Mutating a nanobody against a DUF1499 domain protein

The target is a DUF1499 domain-containing protein from the PVC group: MCAQTFNSSRGVGLHDGRLTPCPSSPNCVCSQDADAAHAIAPLAFRGTAADAMRVLKQVLAGQPRVRVISETPNYLHAEFRTPLCRFVDDVEFLVMESEHVIHVRSASRVGYSDLGTNRRRVEALRREFAAVNR

The starting nanobody, numbered sequentially rather than by an antibody scheme: QVQLQESGGGLVQAGGSLRLSCAAAGRIDSISLMGWFRQAPGKEREFVGTMLWGDGITYYADSVKGRFIISRDNAKNTVYLQMNSLKPEDTAVYYCAAYVVDASRGGSKFYWGQGTQVTVSS

Predicted complex (target, then binder):
């Protein structure tokens, strides 16, 4: 029941060192996108990229129904599942030292409208990250 | 289009102080964060500090913590860097940077200023 088994075509992963631009559907936000429908602010961090990744993992561990799928020194992909596991959202983080931010992409695997869920998730994560990273 | 304009750089003796300012101009819907980087000759540009615009929370690089203070003037979309107890190793070009939502285009972007030179003599 909890498995979302099919839709991996939403562009998870890095391409030329960048997050994938959001598709035209409104159920995606990305801090590397410039258009208003998909753009969102990145997360600010203090310290090193390694410190940022450590704090990020701490924040994610405190979230319900989150599973880290892959990780490198500057990139992390996690799945967020709704209660009853009906939907899976992919959330990706890319630490960009040149801008001293963590870029973020949050996208639903299925559907068209997310009713603002991906945007609200990123905004909540930014708040929690800032609270831990004081 | 948004532009960042720095001012306040110059030559100062070690132990002295300088205050940099950076104003954001253009069609701005909101500012998410605004802060400072620096680049010494022959080195990569490095983070100095930033302010999260909504809450006023500041982050600093360890090398400047306790000596540099970021403040703002919301009415002018301006961030300041008060640099105290300056050392020769603080010599660099200081860049303002901001993540800003452009109201006229509906998008957002990381913007860089042109830089202002700070030179600390011993």
């Amino acid at each position: 029941m909890c498995a979302q088994t099919f839709n991996s075509s939403r562009g998870v992963g890095l391409h030329d060192g960048r997050l994938t631009p959001c598709p035209s559907s409104p159920n995606c936000v990305c801090s590397q996108d410039a258009d208003a429908a998909h753009a969102i602010a990145p997360l600010a961090f203090r310290g090193t990229a390694a410190d940022a990744m450590r704090v990020l993992k701490q924040v994610l561990a405190g979230q319900p129904r989150v599973r880290v799928i892959s990780e490198t020194p500057n990139y992390l992909h996690a799945e967020f599942r709704t209660p009853l596991c009906r939907f899976v959202d992919d959330v990706e983080f890319l630490v960009m030292e040149s801008e001293h931010v963590i870029h973020v992409r949050s996208a639903s695997r299925v559907g068209y409208s997310d009713l603002g869920t991906n945007r609200r998730r990123v905004e909540a994560l930014r708040r929690e990250f800032a609270a831990v990273n004081r | 289009q948004v532009q960042l304009q720095e001012s306040g750089g110059g030559l100062v003796q070690a132990g002295g102080s300088l205050r940099l300012s950076c104003a954001a101009a253009g069609r701005i819907d909101s500012i998410s964060l605004m802060g400072w980087f620096r680049q010494a000759p022959g080195k990569e540009r490095e983070f100095v500090g930033t302010m999260l615009w909504g809450d006023g929370i500041t982050y600093y690089a360890d090398s400047v913590k306790g000596r540099f203070i970021i403040s703002r003037d919301n009415a002018k979309n301006t961030v300041y860097l008060q640099m105290n107890s300056l050392k020769p190793e603080d010599t660099a070009v200081y860049y303002c940077a901001a993540y800003v939502v452009d109201a006229s285009r509906g998008g957002s972007k990381f913007y860089w200023g042109q830089g202002t030179q700070v030179t600390v003599s011993s």

No binding measurements enter this account; every structure and effect is predicted.

The first candidate combines L52->D, K109->R and F110->Y. Binder L52 in CDR2 rests against target A44. In CDR3, K109 has no consistent partner and F110 lies against target E99. The candidate is predicted to bind far more loosely than the starting design, which remains the baseline. It yields no reliable complex, so the blame cannot be assigned.

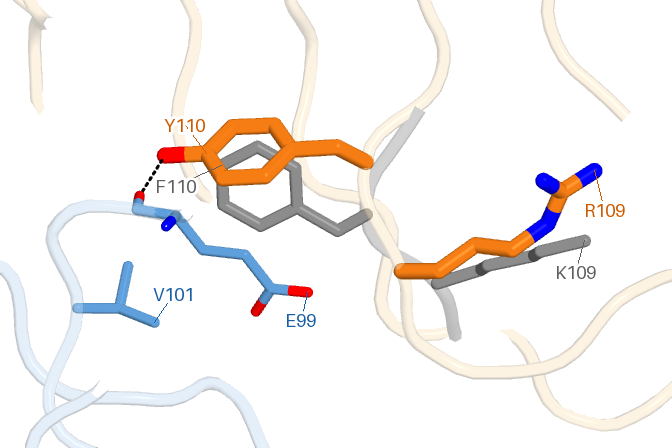
F110->Y and K109->R with target E99 and V101, showing old side chains in gray, new ones in orange and target residues in blue. Throughout, dashed lines are the polar contacts of just the one model drawn; only those that persist from model to model count as bonds in the text.

Next is G106->S, at a CDR3 glycine that only grazes target A34, D35 and A36. The predicted effect on binding is strongly unfavorable. The binder can no longer be placed with confidence. Glycine permits backbone angles that serine tolerates poorly, which may matter in this loop.

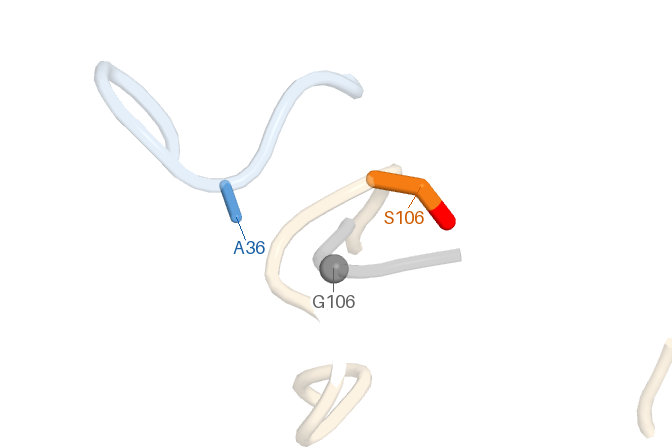
G106->S with target A36.

Another candidate carries D55->N, Y99->T and S108->N. Binder D55 in CDR2 has no regular contact. In CDR3, Y99 hydrogen bonds to the backbone of target S31 and covers A41 and P42, while S108 brushes D33, A34, A39 and I40. Predicted affinity declines steeply from the baseline, and no dependable pose emerges. Threonine lacks tyrosine's reach and flat surface, a plausible cause, though the mutations are not separated.

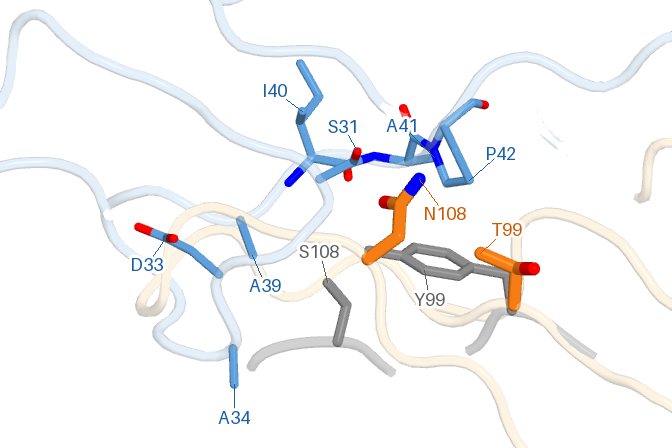
S108->N and Y99->T overlaid on the earlier pose, with target S31, D33, A34 and A39 to P42.

L52->F and I57->M both alter CDR2, where L52 meets target A44 and I57 just reaches target R134. This variant shows much poorer predicted binding. Its placement is uncertain, leaving no contacts to explain the result.

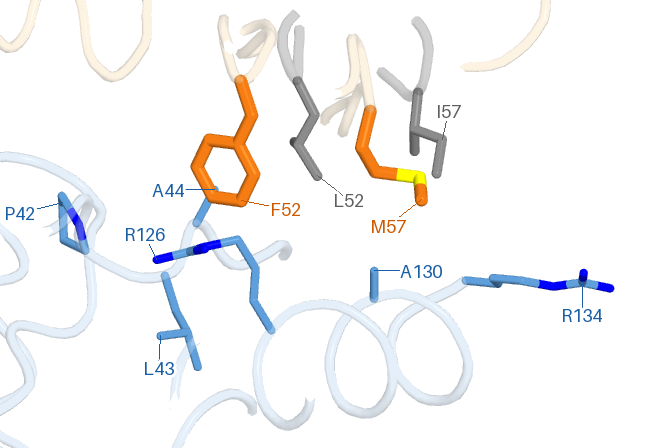
L52->F and I57->M with target P42, L43, A44, R126, A130 and R134.

Then come S32->G, Y99->D and F110->V. Binder S32 in CDR1 skims target A41, Y99 engages S31, A41 and P42, and F110 meets E99. The candidate is expected to underperform the baseline badly, and has no credible pose. Removing both aromatic rings probably costs considerable buried surface, but neither change is isolated.

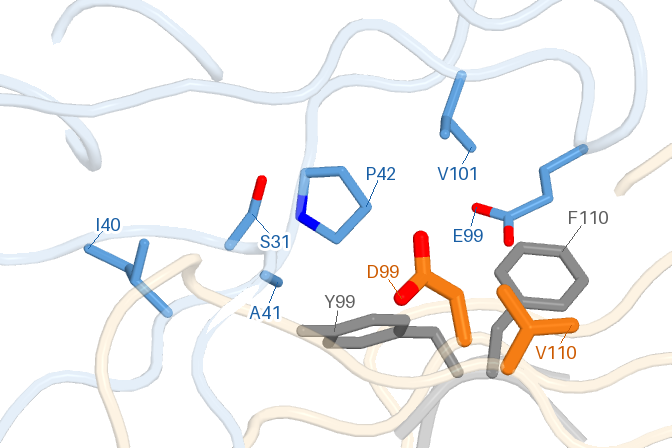
Y99->D and F110->V overlaid on the earlier pose, with target S31, I40, A41, P42, E99 and V101.

T50->R and F110->D replace a CDR2 threonine lightly touching target A44 and the ring beside target E99. The binder is predicted to be far looser than the baseline. Without a trustworthy complex I can only guess, but aspartate could repel E99, and arginine may be too bulky near A44.

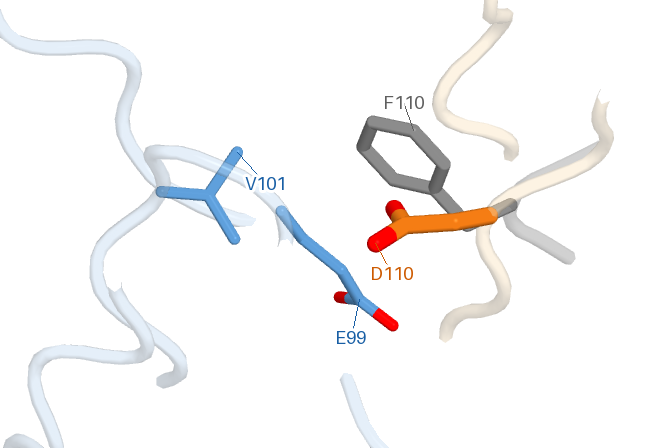
F110->D overlaid on the earlier pose, with target E99 and V101.

V101->L changes a binder CDR3 residue that makes no lasting target contact. Its predicted effect is strongly favorable, and it becomes the baseline. The leucine sits against target A41. Elsewhere, binder Y59 gains a hydrogen bond to target N133, and F110 reaches the target's own V101. Leucine extends one carbon farther than valine, apparently enough to meet a nonpolar patch and help seat the binder.

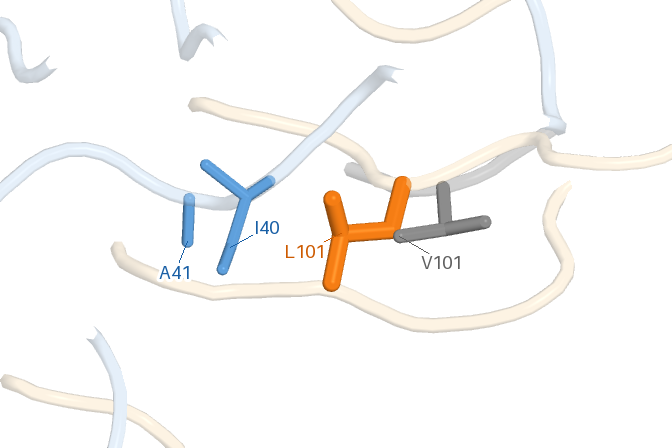
Binder V101->L with target I40 and A41.

L101->A shortens that side chain lying against target A41. Predicted affinity falls far below the baseline, and the pose becomes unreliable. Alanine, like valine, is probably too short to cover the patch.

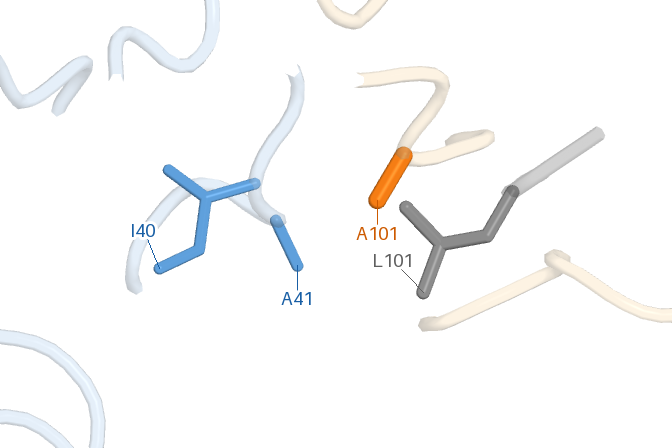
L101->A overlaid on the earlier pose, with target I40 and A41.

The next candidate has D29->F, L52->D and F110->W. Binder D29 in CDR1 has no stable partner, L52 contacts target A44, and F110 contacts target P42, E99 and V101. It shows better predicted binding, and all three mutations enter the baseline. W110 rests against E99 and hydrogen bonds to it, while F29 and D52 have no consistent contacts.

The pose also shifts. Binder Y99 picks up target H103, L101 picks up I40, and D102 picks up A36. Binder L33 loses target A44, F37 loses H100, and Y59 loses its bond to N133. Tryptophan's ring NH suits a glutamate and may explain the gain, but the credit belongs to the set. L52->D was also in the first candidate, so a losing combination does not condemn each member.

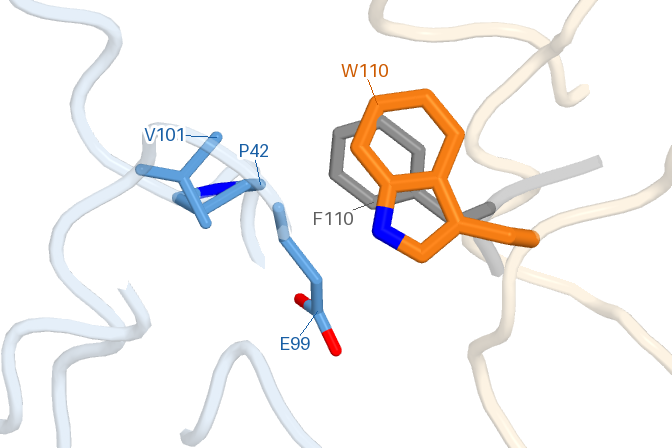
F110->W with target P42, E99 and V101.

S108->W replaces a serine that now hydrogen bonds to the backbone of target A34, including through its own backbone. The candidate is predicted to fall well short of the baseline. W108 loses those bonds and only skims target S31, D33 and A39 to A41. Binder F37 trades target E99 for H100 and D62 gains a salt bridge to R46, but L101 leaves I40 and T58 loses a backbone hydrogen bond to R46. The large ring probably disrupts a close fit between the two loops.

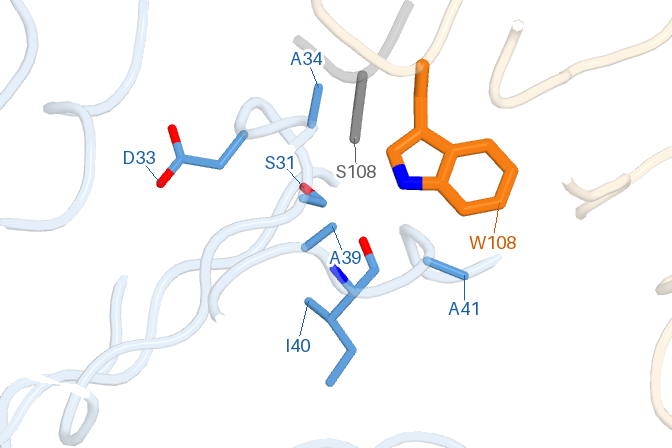
S108->W with target S31, D33, A34, A39, I40 and A41.

Y59->W enlarges the CDR2 ring lying across target A44, F45 and R46. The binder is expected to be much looser. W59 keeps those contacts, adds target A130 and hydrogen bonds to the N133 backbone. Binder D62 pairs with R46, while the T58 bond to R46 and the D102 contact with A36 disappear. These contacts do not readily explain so large a drop.

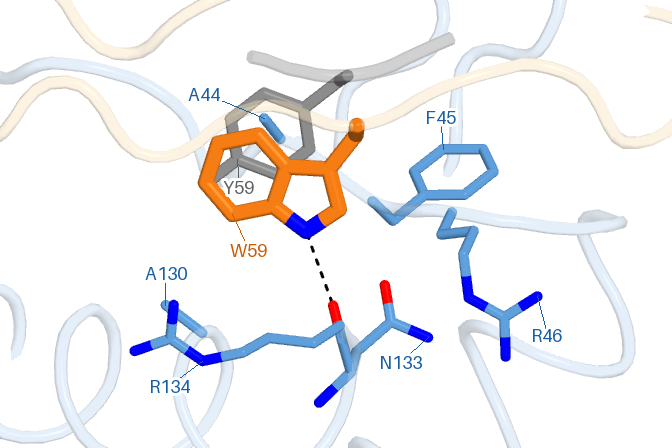
Y59->W with target A44, F45, R46, A130, N133 and R134.

L33->G and S108->A trim a CDR1 leucine that grazes target P42, A44 and V101, and the serine bonded to target A34. The predicted effect is very unfavorable, with no convincing complex. Alanine lacks serine's hydroxyl and glycine may destabilize CDR1, so either could be responsible.

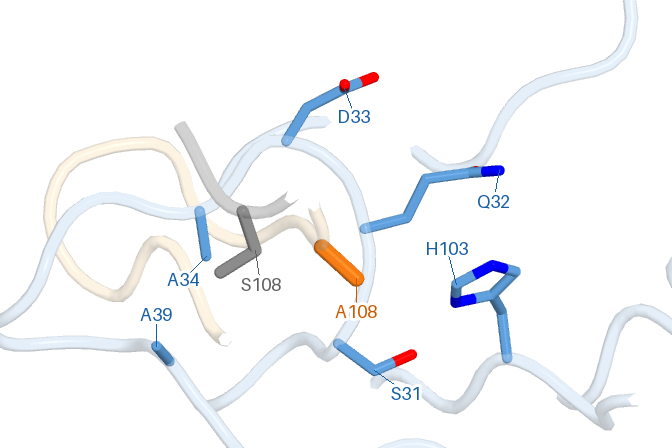
S108->A overlaid on the earlier pose, with target S31 to A34, A39 and H103.

I57->Y comes with D102->G. Binder I57 brushes target R46 and R134, and D102 in CDR3 sits against target A36. Predicted affinity improves on the baseline, and both mutations are kept. Y57 lies against R134, while G102 lightly touches target A34 to A36 and A39. Binder D52 and D55 now form salt bridges with R134 and L33 regains A44, although T58 loses its bond to R46. Tyrosine may hold the arginine near the aspartates, and removing D102 may ease repulsion from target D35. Their shares are unknown.

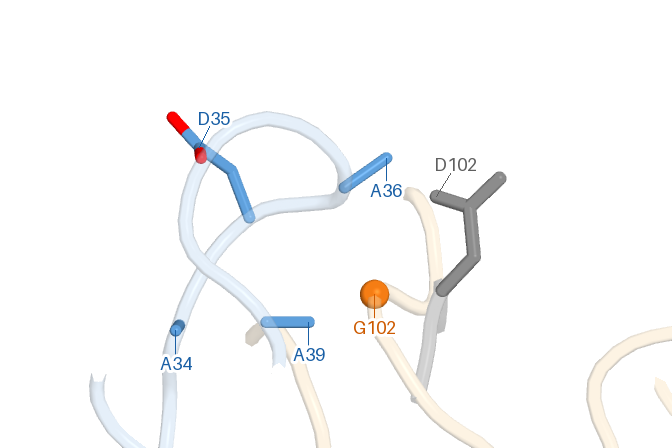
D102->G with target A34, D35, A36 and A39.

L101->W, G106->E and G107->K all enlarge CDR3 residues. Binder L101 covers target I40 and A41, G106 grazes D33, and G107 grazes D33 to D35. The variant shows far poorer predicted binding and cannot be positioned reliably. Crowding, lost glycine flexibility and a glutamate near target aspartates are all possible causes.

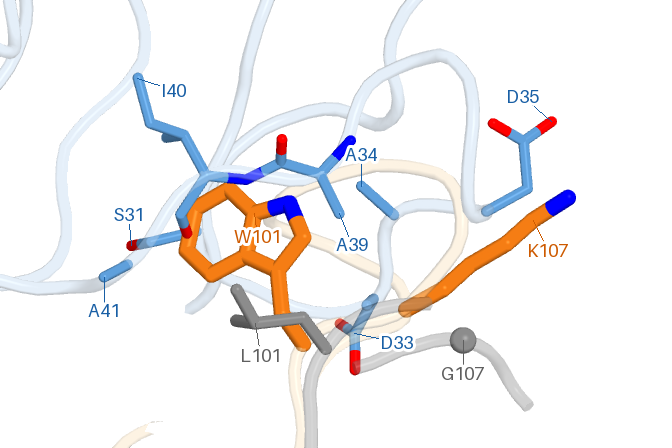
L101->W and G107->K overlaid on the earlier pose, with target S31, D33 to D35 and A39 to A41.

Another combination is S32->G, Y57->D and G106->T. Binder S32 skims target A41 and P42, Y57 rests on R134, and G106 skims D33. It is predicted to underperform the baseline. G32 and T106 remain marginal contacts, and D57 finds no steady partner. Binder T58 recovers its bond to R46, but L33 loses A44 and both salt bridges to R134 vanish. This fits the idea that the ring organizes the arginine site better than another acid does, although the other mutations may contribute.

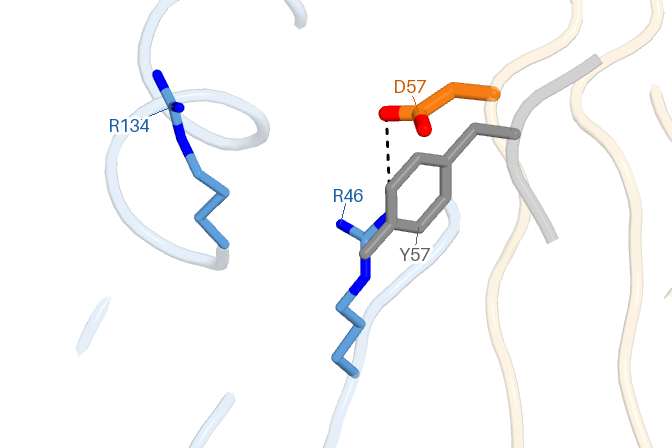
Y57->D with target R46 and R134.

S32->T and Y59->H change the serine near target A41 and P42, and the tyrosine that spans target A44 to R46 and now also contacts and hydrogen bonds to R134. The binder is predicted to be looser than the baseline. T32 settles against A41. H59 retains A44 to R46 but loses R134, and binder D52 loses its salt bridge. Histidine may simply be too short to reach the arginine.

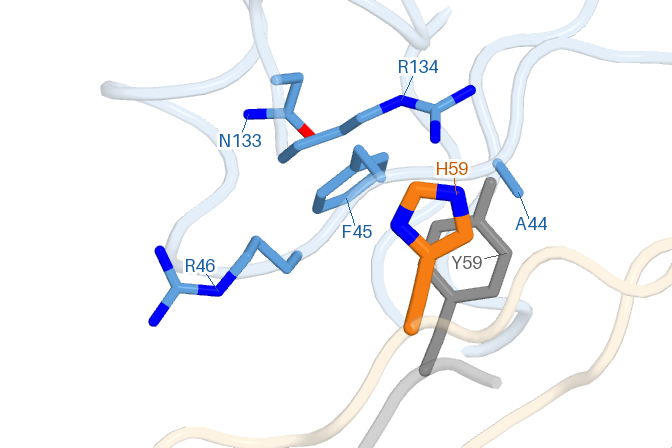
Y59->H with target A44, F45, R46, N133 and R134.

The best design carries D29->F, L52->D, I57->Y, V101->L, D102->G and F110->W. It has a confidently modelled interface and is predicted to bind far better than the start.

Its sequence is: QVQLQESGGGLVQAGGSLRLSCAAAGRIFSISLMGWFRQAPGKEREFVGTMDWGDGYTYYADSVKGRFIISRDNAKNTVYLQMNSLKPEDTAVYYCAAYVLGASRGGSKWYWGQGTQVTVSS

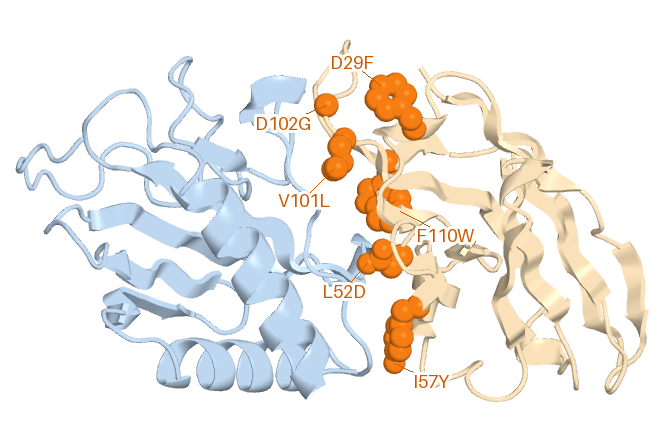
The whole final complex, with the target pale blue, the binder pale orange and side chains that differ from the start as orange spheres.

For this target, the predictions favor a CDR3 with leucine at 101 against target I40 and A41, the clearest individual gain. They also favor a small polar serine at 108 beside the target's D33 and A34 backbone. With support only from combined mutations, they favor tyrosine at 99 reaching target S31, P42 and H103, and tryptophan at 110 donating a hydrogen bond to target E99.

In CDR2, the favored arrangement surrounds target R134 with binder D52, D55, Y57 and Y59, with Y59 also covering target A44 to R46. Binder L33, F37 and F47 add contacts with target A44, E99 and H100, respectively.

The predictions argue against shortening binder 101, putting tryptophan at 59 or 108, or replacing G106. More tentatively, they discourage giving up the rings at 57, 99 and 110 or swapping Y59 for histidine.